# Editing a nanobody against a nuclear transport factor 2 family protein

A phenylalanine on a β-strand was the most distinctive residue of the site, contacted by several side chains of the starting nanobody. It belonged to the target, a nuclear transport factor 2 family protein from a Geodermatophilaceae bacterium. Every structure and binding outcome described here was computed, not measured.

Target sequence: MSTPLDLIVAWHDAVRDRDLEAVAGLVHSDVEVGGPKGSGHGVDLIREWVQTSGIGLEIESFLQRGLTFVVGQEATWPDPDAAGGRTQPVAVASVFVVQGARISKILRFDEAEAALEAAGFRSTPN

Starting nanobody: QVQLQESGGGLVQAGGSLRLSCAASGSISNFFLKGWYRQAPGKQRELVAVIFSGHIYYADSVKGRFTISRDNAKNTVYLQMDSLRPEDTAVYYCNANAGKKAITQYWGQGTQVTVSS

Modelled complex:
Amino acid sequence: MSTPLDLIVAWHDAVRDRDLEAVAGLVHSDVEVGGPKGSGHGVDLIREWVQTSGIGLEIESFLQRGLTFVVGQEATWPDPDAAGGRTQPVAVASVFVVQGARISKILRFDEAEAALEAAGFRSTPN
Amino acid sequence: QVQLQESGGGLVQAGGSLRLSCAASGSISNFFLKGWYRQAPGKQRELVAVIFSGHIYYADSVKGRFTISRDNAKNTVYLQMDSLRPEDTAVYYCNANAGKKAITQYWGQGTQVTVSS
Repeated sequence: MSTPLDLIVAWHDAVRDRDLEAVAGLVHSDVEVGGPKGSGHGVDLIREWVQTSGIGLEIESFLQRGLTFVVGQEATWPDPDAAGGRTQPVAVASVFVVQGARISKILRFDEAEAALEAAGFRSTPN
Repeated sequence: QVQLQESGGGLVQAGGSLRLSCAASGSISNFFLKGWYRQAPGKQRELVAVIFSGHIYYADSVKGRFTISRDNAKNTVYLQMDSLRPEDTAVYYCNANAGKKAITQYWGQGTQVTVSS
């Protein structure tokens, strides 16, 4: 049926489309959500964040280890002063964890290195 | 569509070296070569060396022995494998993403690396 990656892609599509029912339906009721303002649990937190922030997320790349994903994304927000009504894209990253047929964790980071460390990837000297 | 072609595999004695290449071809936008995974018989495919968001990551088992590099002009990623061990024996796969809004993964057909003791 749906792969773990399919769930993560569908979640990004739901955010883009402002489909709050799908956003909520793709996650566990007690999903862990983290962001710049802190972390918490519950589907209501992710629904409210998506609704009130107006965030748009486009997947740019990802790494997978088991059921844990580090997803590189381009983020935009509403900006009434910008052409097209949205900010220029900003590179961000998130950790997603899938459990069963639903997303159990969504942690947001301003940069890929932080997301990679949170997911247990370690860089090596070049 | 994107096609990935690995080369450079073969049979080598322990302590030896090999250089793998993966050339990408095709006509698709938003293409990104991630790097290398490997799969030994009876094991799950594992990450070996990848480039992600401007950073390079190696599996612990290959750190200090393997070096990944990429030539964006040639759409080619390389894996220099030094100080090879019998436990490095596996089929090595090149991996890439492509597509806007939805991530499509592409894998090469794989190249066999066999390290004899």

That residue, target Phe62, lay against Asn97, Ile103 and Gln105 of the binder's third variable loop, CDR3. From CDR2, Phe52 covered target Ser61, Phe62, Leu63, Val70 and Leu116. Each variant below was made by editing the incumbent, the best nanobody up to that point.

## Phenylalanine 32 to asparagine and alanine 102 to arginine

In terms of predicted binding, this pair improved on the starting design and became the incumbent. In CDR1, Phe32 had made no steady contact, whereas Asn32 hydrogen-bonded to the backbone of target Glu60, as binder Asn30 now did too. Position 102 in CDR3 had no steady partner before or after. The new bonds may have helped, but neither edit was tested alone.

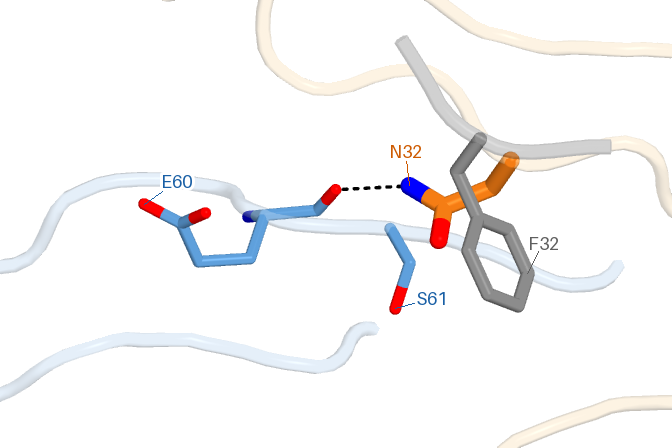
Phenylalanine 32 to asparagine near target Glu60 and Ser61, with the old side chain gray, the new one orange and target residues blue. These views use one predicted model apiece and draw its polar contacts as dashes; the text counts only contacts that most of the models share.

## Asparagine 30 to leucine and tyrosine 58 to phenylalanine

Predicted binding after these edits appeared reduced, and the incumbent stayed. Leucine, lacking a polar side chain, could not keep Asn30's hydrogen bond to target Glu60, and binder Asn32 and Lys34 also lost their bonds to the target backbone. Neither ring at CDR2 position 58 made steady contact, so the lost bonds were the likelier cause.

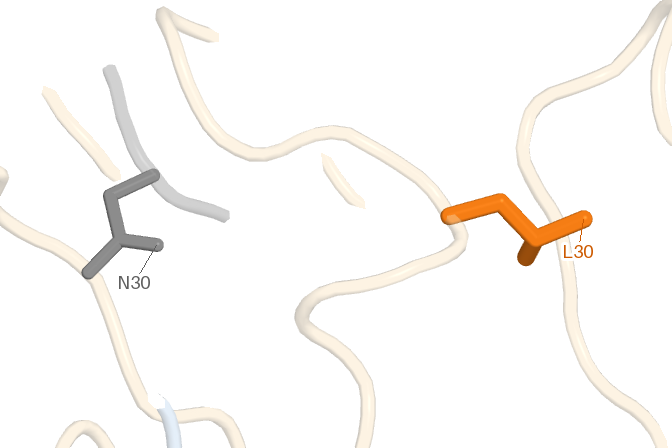
Asparagine 30 to leucine, with the old binder superimposed on the new pose and no target residue near enough to draw.

## Tyrosine 57 to tryptophan

Per the model, this CDR2 edit probably did not alter affinity, and it was not kept. Tryptophan rested against target Phe121 and Arg122, as tyrosine had, and added a hydrogen bond to the Arg122 backbone. The larger ring thus reached no new partner.

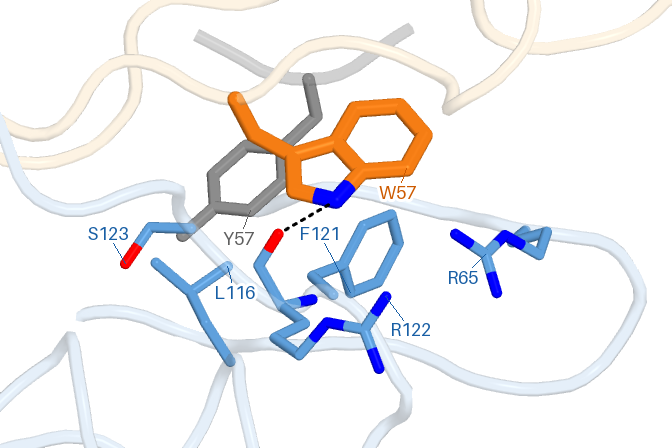
Tyrosine 57 to tryptophan near target Leu116, Phe121 and Arg122.

## Asparagine 97 to lysine

For modelled binding, this edit was a step backward and was discarded. Asn97 had lain against target Phe62, but the lysine variant could not be placed reliably. A charge may be unwelcome there, although no trustworthy contacts were available to show it.

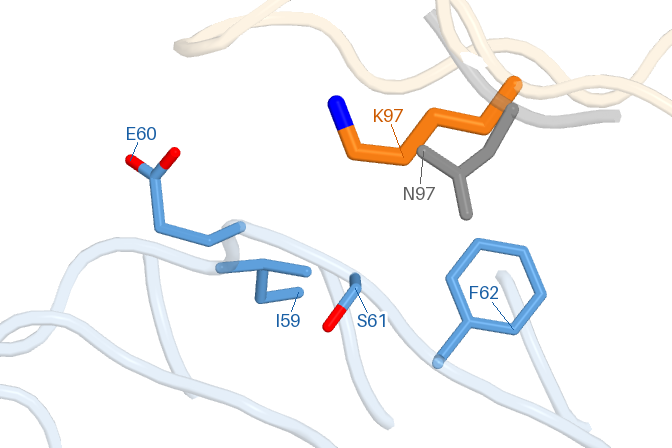
Asparagine 97 to lysine near target Ile59 through Phe62.

## Phenylalanine 52 to isoleucine

Computed binding after this edit seemed weaker, so phenylalanine remained. Isoleucine touched the same target residues, including Leu63, Val70 and Leu116, but a smaller, branched side chain may have covered them less fully. Elsewhere, binder Asn30 and Tyr37 lost hydrogen bonds, and binder Lys100 lost a salt bridge to target Glu60.

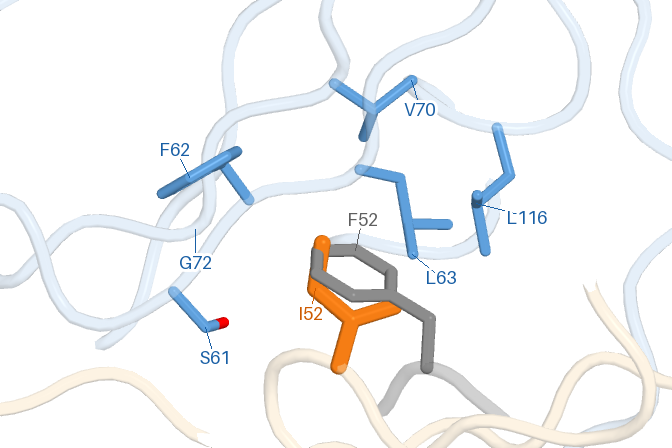
Phenylalanine 52 to isoleucine among target Phe62, Leu63, Val70 and Leu116.

## Isoleucine 56 to leucine and tyrosine 57 to valine

According to the model, these CDR2 edits probably boosted affinity, and both were carried forward. Leu56 preserved isoleucine's backbone hydrogen bond with target Thr124 and its contact with Asn126. Val57 kept target Phe121 but exchanged Arg122 for Leu63 and Leu116, while binder Asp60 formed a salt bridge with that arginine. Better hydrophobic packing plausibly outweighed the hydrogen bonds lost by binder Asn30, Asn32 and Tyr37, though the credit belonged to the pair.

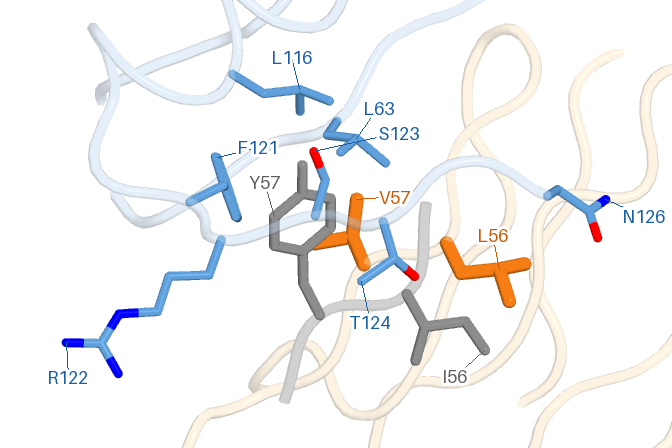
Isoleucine 56 to leucine and tyrosine 57 to valine near target Leu63, Leu116, Phe121 and Thr124.

## Lysine 101 to arginine and arginine 102 to tyrosine

In predicted binding, this CDR3 pair was neither a gain nor a loss, and the incumbent stood. Lys101 had formed a salt bridge with target Asp13 while sitting near the like-charged Arg16. Arg101 only grazed both, perhaps giving up attraction and repulsion together. Tyr102 found no steady partner, but Arg102 had merely brushed the target.

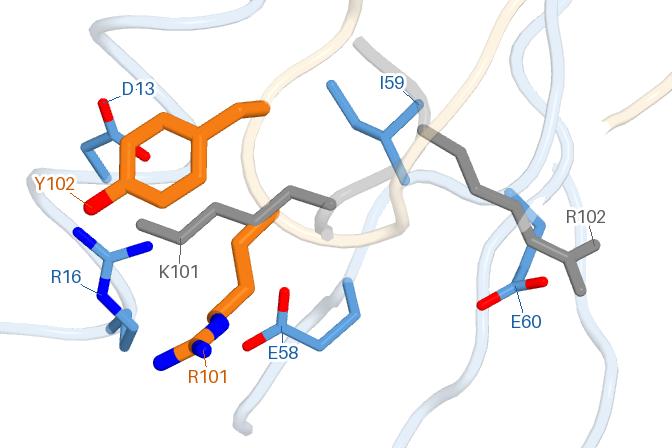
Lysine 101 to arginine and arginine 102 to tyrosine near target Asp13, Arg16 and Glu58.

## Phenylalanine 52 to arginine and serine 53 to tyrosine

Predicted binding after these edits was sharply reduced, and both were dropped. Phe52 had occupied a largely hydrophobic patch, with Ser53 at its fringe. The variant yielded no dependable pose, so burial of a charge and crowding by tyrosine both remained conjectures.

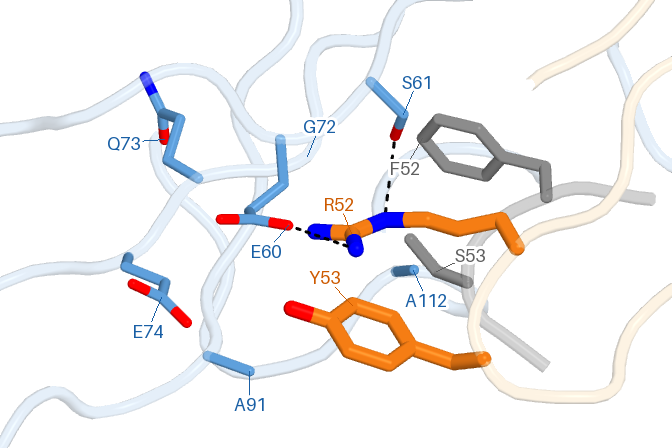
Phenylalanine 52 to arginine and serine 53 to tyrosine near target Ser61, Gly72 and Ala112.

## Glycine 99 to arginine

Per the model, this CDR3 edit probably raised affinity, and the variant became the incumbent. Glycine had made no steady contact. Arginine hydrogen-bonded to the backbone of target Ile59 and formed a salt bridge with Glu60, suggesting that a long, positive side chain suited this acidic stretch. Binder Tyr37 and Asn97 also gained bonds to the target backbone, while Lys34 lost one.

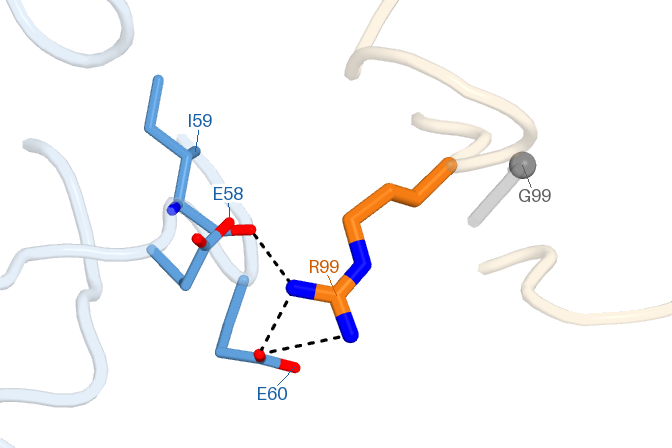
Glycine 99 to arginine near target Glu58, Ile59 and Glu60.

## Asparagine 97 to tyrosine and glutamine 105 to serine

In terms of computed binding, this pair was a large step backward and was rejected. Tyr97 still touched target Phe62, but its hydrogen bond moved from that residue's backbone to Glu60's. Ser105 scarcely reached Phe62 and lacked glutamine's bond to target Gln64. Bulk at one position, lost reach at the other, or both could have been responsible.

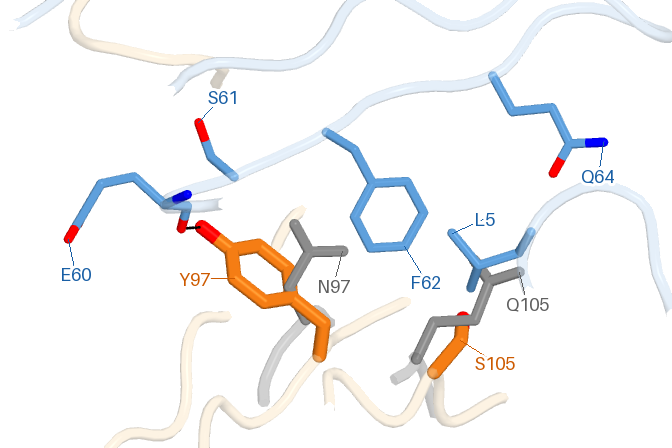
Asparagine 97 to tyrosine and glutamine 105 to serine near target Glu60, Phe62 and Gln64.

## Glutamine 105 to phenylalanine

Modelled binding after this edit appeared unchanged, so glutamine stayed. The ring kept contact with target Phe62 and reached Leu5 and Val9, but gave up the bond to Gln64. Binder Asn97 also lost its hold on target Phe62, so gains and losses may have cancelled.

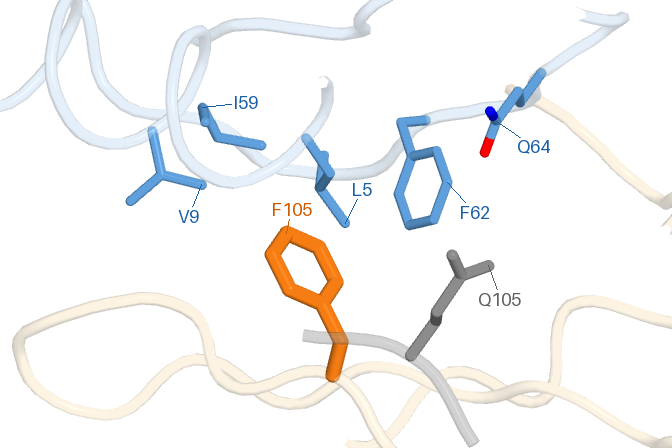
Glutamine 105 to phenylalanine near target Leu5, Val9 and Phe62.

## Glycine 54 to valine

The model indicated that this CDR2 edit probably lowered affinity greatly, and it was discarded. The backbone hydrogen bond with target Asn126 survived, while contacts shifted elsewhere, binder Leu47 leaving target Phe121, for example. Branched valine may have strained the loop, but the contacts did not explain so large a loss.

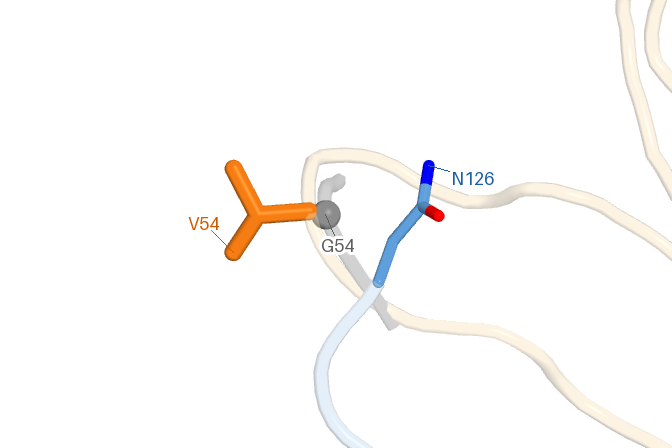
Glycine 54 to valine beside target Asn126.

## Asparagine 97 to glutamine

For predicted binding, this edit was an improvement over the incumbent and was adopted. Glutamine retained both the packing and the backbone hydrogen bond at target Phe62, and also touched Ser61. Binder Lys34 gained a bond to that serine, and Arg99 a salt bridge to target Glu74. An extra methylene apparently extended the amide's reach without lysine's charge or tyrosine's bulk.

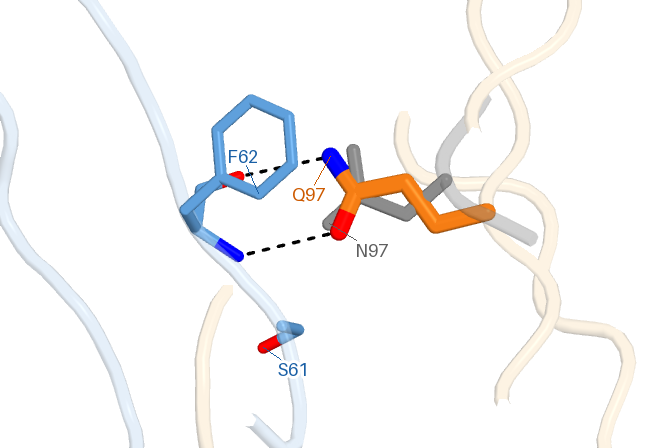
Asparagine 97 to glutamine beside target Ser61 and Phe62.

## Arginine 99 to lysine

Computed binding after this edit seemed no different, and arginine remained. Arg99 had lain against target Glu60 and paired with Glu74, whereas lysine paired with Glu58 and Glu60. These glutamates appeared to accept either positive side chain.

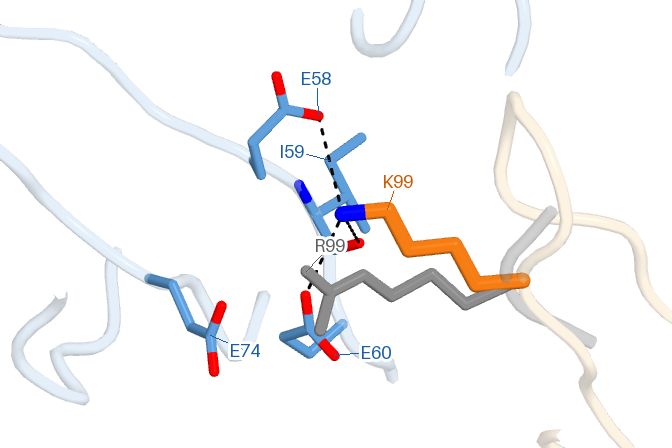
Arginine 99 to lysine near target Glu58, Glu60 and Glu74.

## Glycine 54 to aspartate

Per the model, this edit probably left affinity as it was, and it was not adopted. The backbone bond with target Asn126 again persisted. Glycine was therefore not essential, which suggested that valine's branching or hydrophobicity had caused the earlier loss.

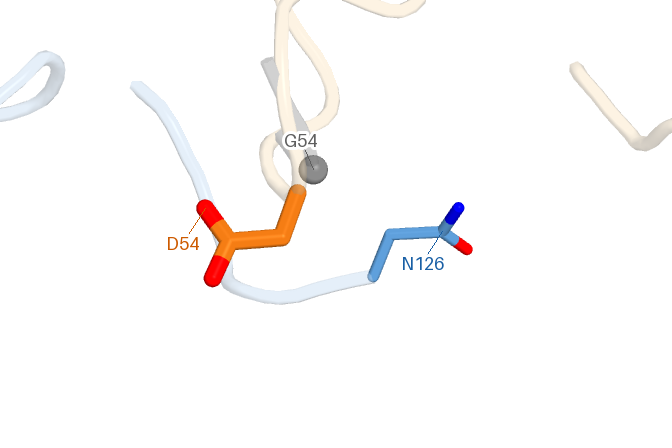
Glycine 54 to aspartate beside target Asn126.

## Histidine 55 to phenylalanine

In modelled binding, this CDR2 edit was neither a gain nor a loss, so histidine stayed. Phenylalanine kept its contacts with target Glu113, Leu116 and Ser123 and added Ala112 and Pro125. The contacts did not reveal why the wider footprint brought no benefit.

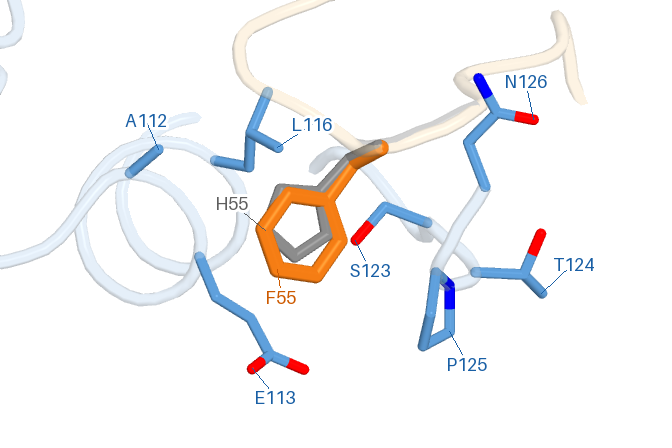
Histidine 55 to phenylalanine near target Ala112, Glu113, Leu116 and Pro125.

## The resulting design

The best design was the variant that introduced Gln97, which also carried Asn32, Leu56, Val57, Arg99 and Arg102. Its predicted binding was far better than that of the start, and its interface was modelled with confidence.

Final nanobody: QVQLQESGGGLVQAGGSLRLSCAASGSISNFNLKGWYRQAPGKQRELVAVIFSGHLVYADSVKGRFTISRDNAKNTVYLQMDSLRPEDTAVYYCNAQARKKRITQYWGQGTQVTVSS

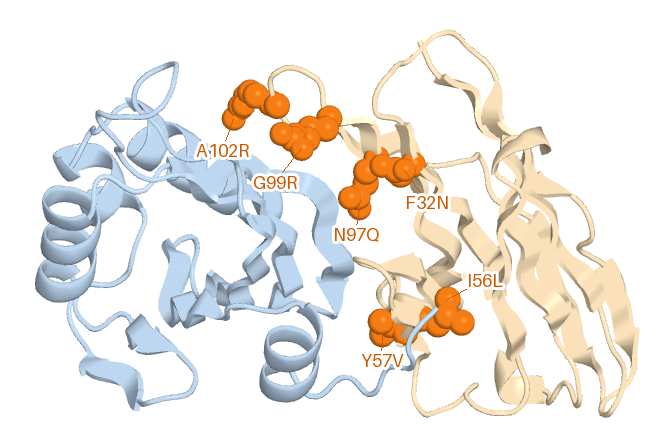
The final complex, with the target pale blue, the binder pale orange and side chains that differ from the start as orange spheres.

## What the target wanted from a binder

The predictions favored hydrophobic CDR2 residues over target Leu63, Val70, Leu116 and Phe121: phenylalanine at binder position 52, and valine at 57 together with leucine at 56. The backbone at binder positions 54 and 56 paired with the target's tail. Around target Phe62, they favored a neutral amide at binder position 97, preferably glutamine, supported by Ile103 and by glutamine or phenylalanine at 105. Position 99 did best with a positive charge facing the target's glutamates. Binder Arg102 finally paired with target Asp13, although its contribution was never isolated.

The predictions disfavored isoleucine at binder position 52, valine at 54 and lysine at 97, as well as the pairs Leu30 with Phe58, Arg52 with Tyr53, and Tyr97 with Ser105. Larger aromatic side chains at 55, 57 and 105 added contacts without improving predicted binding.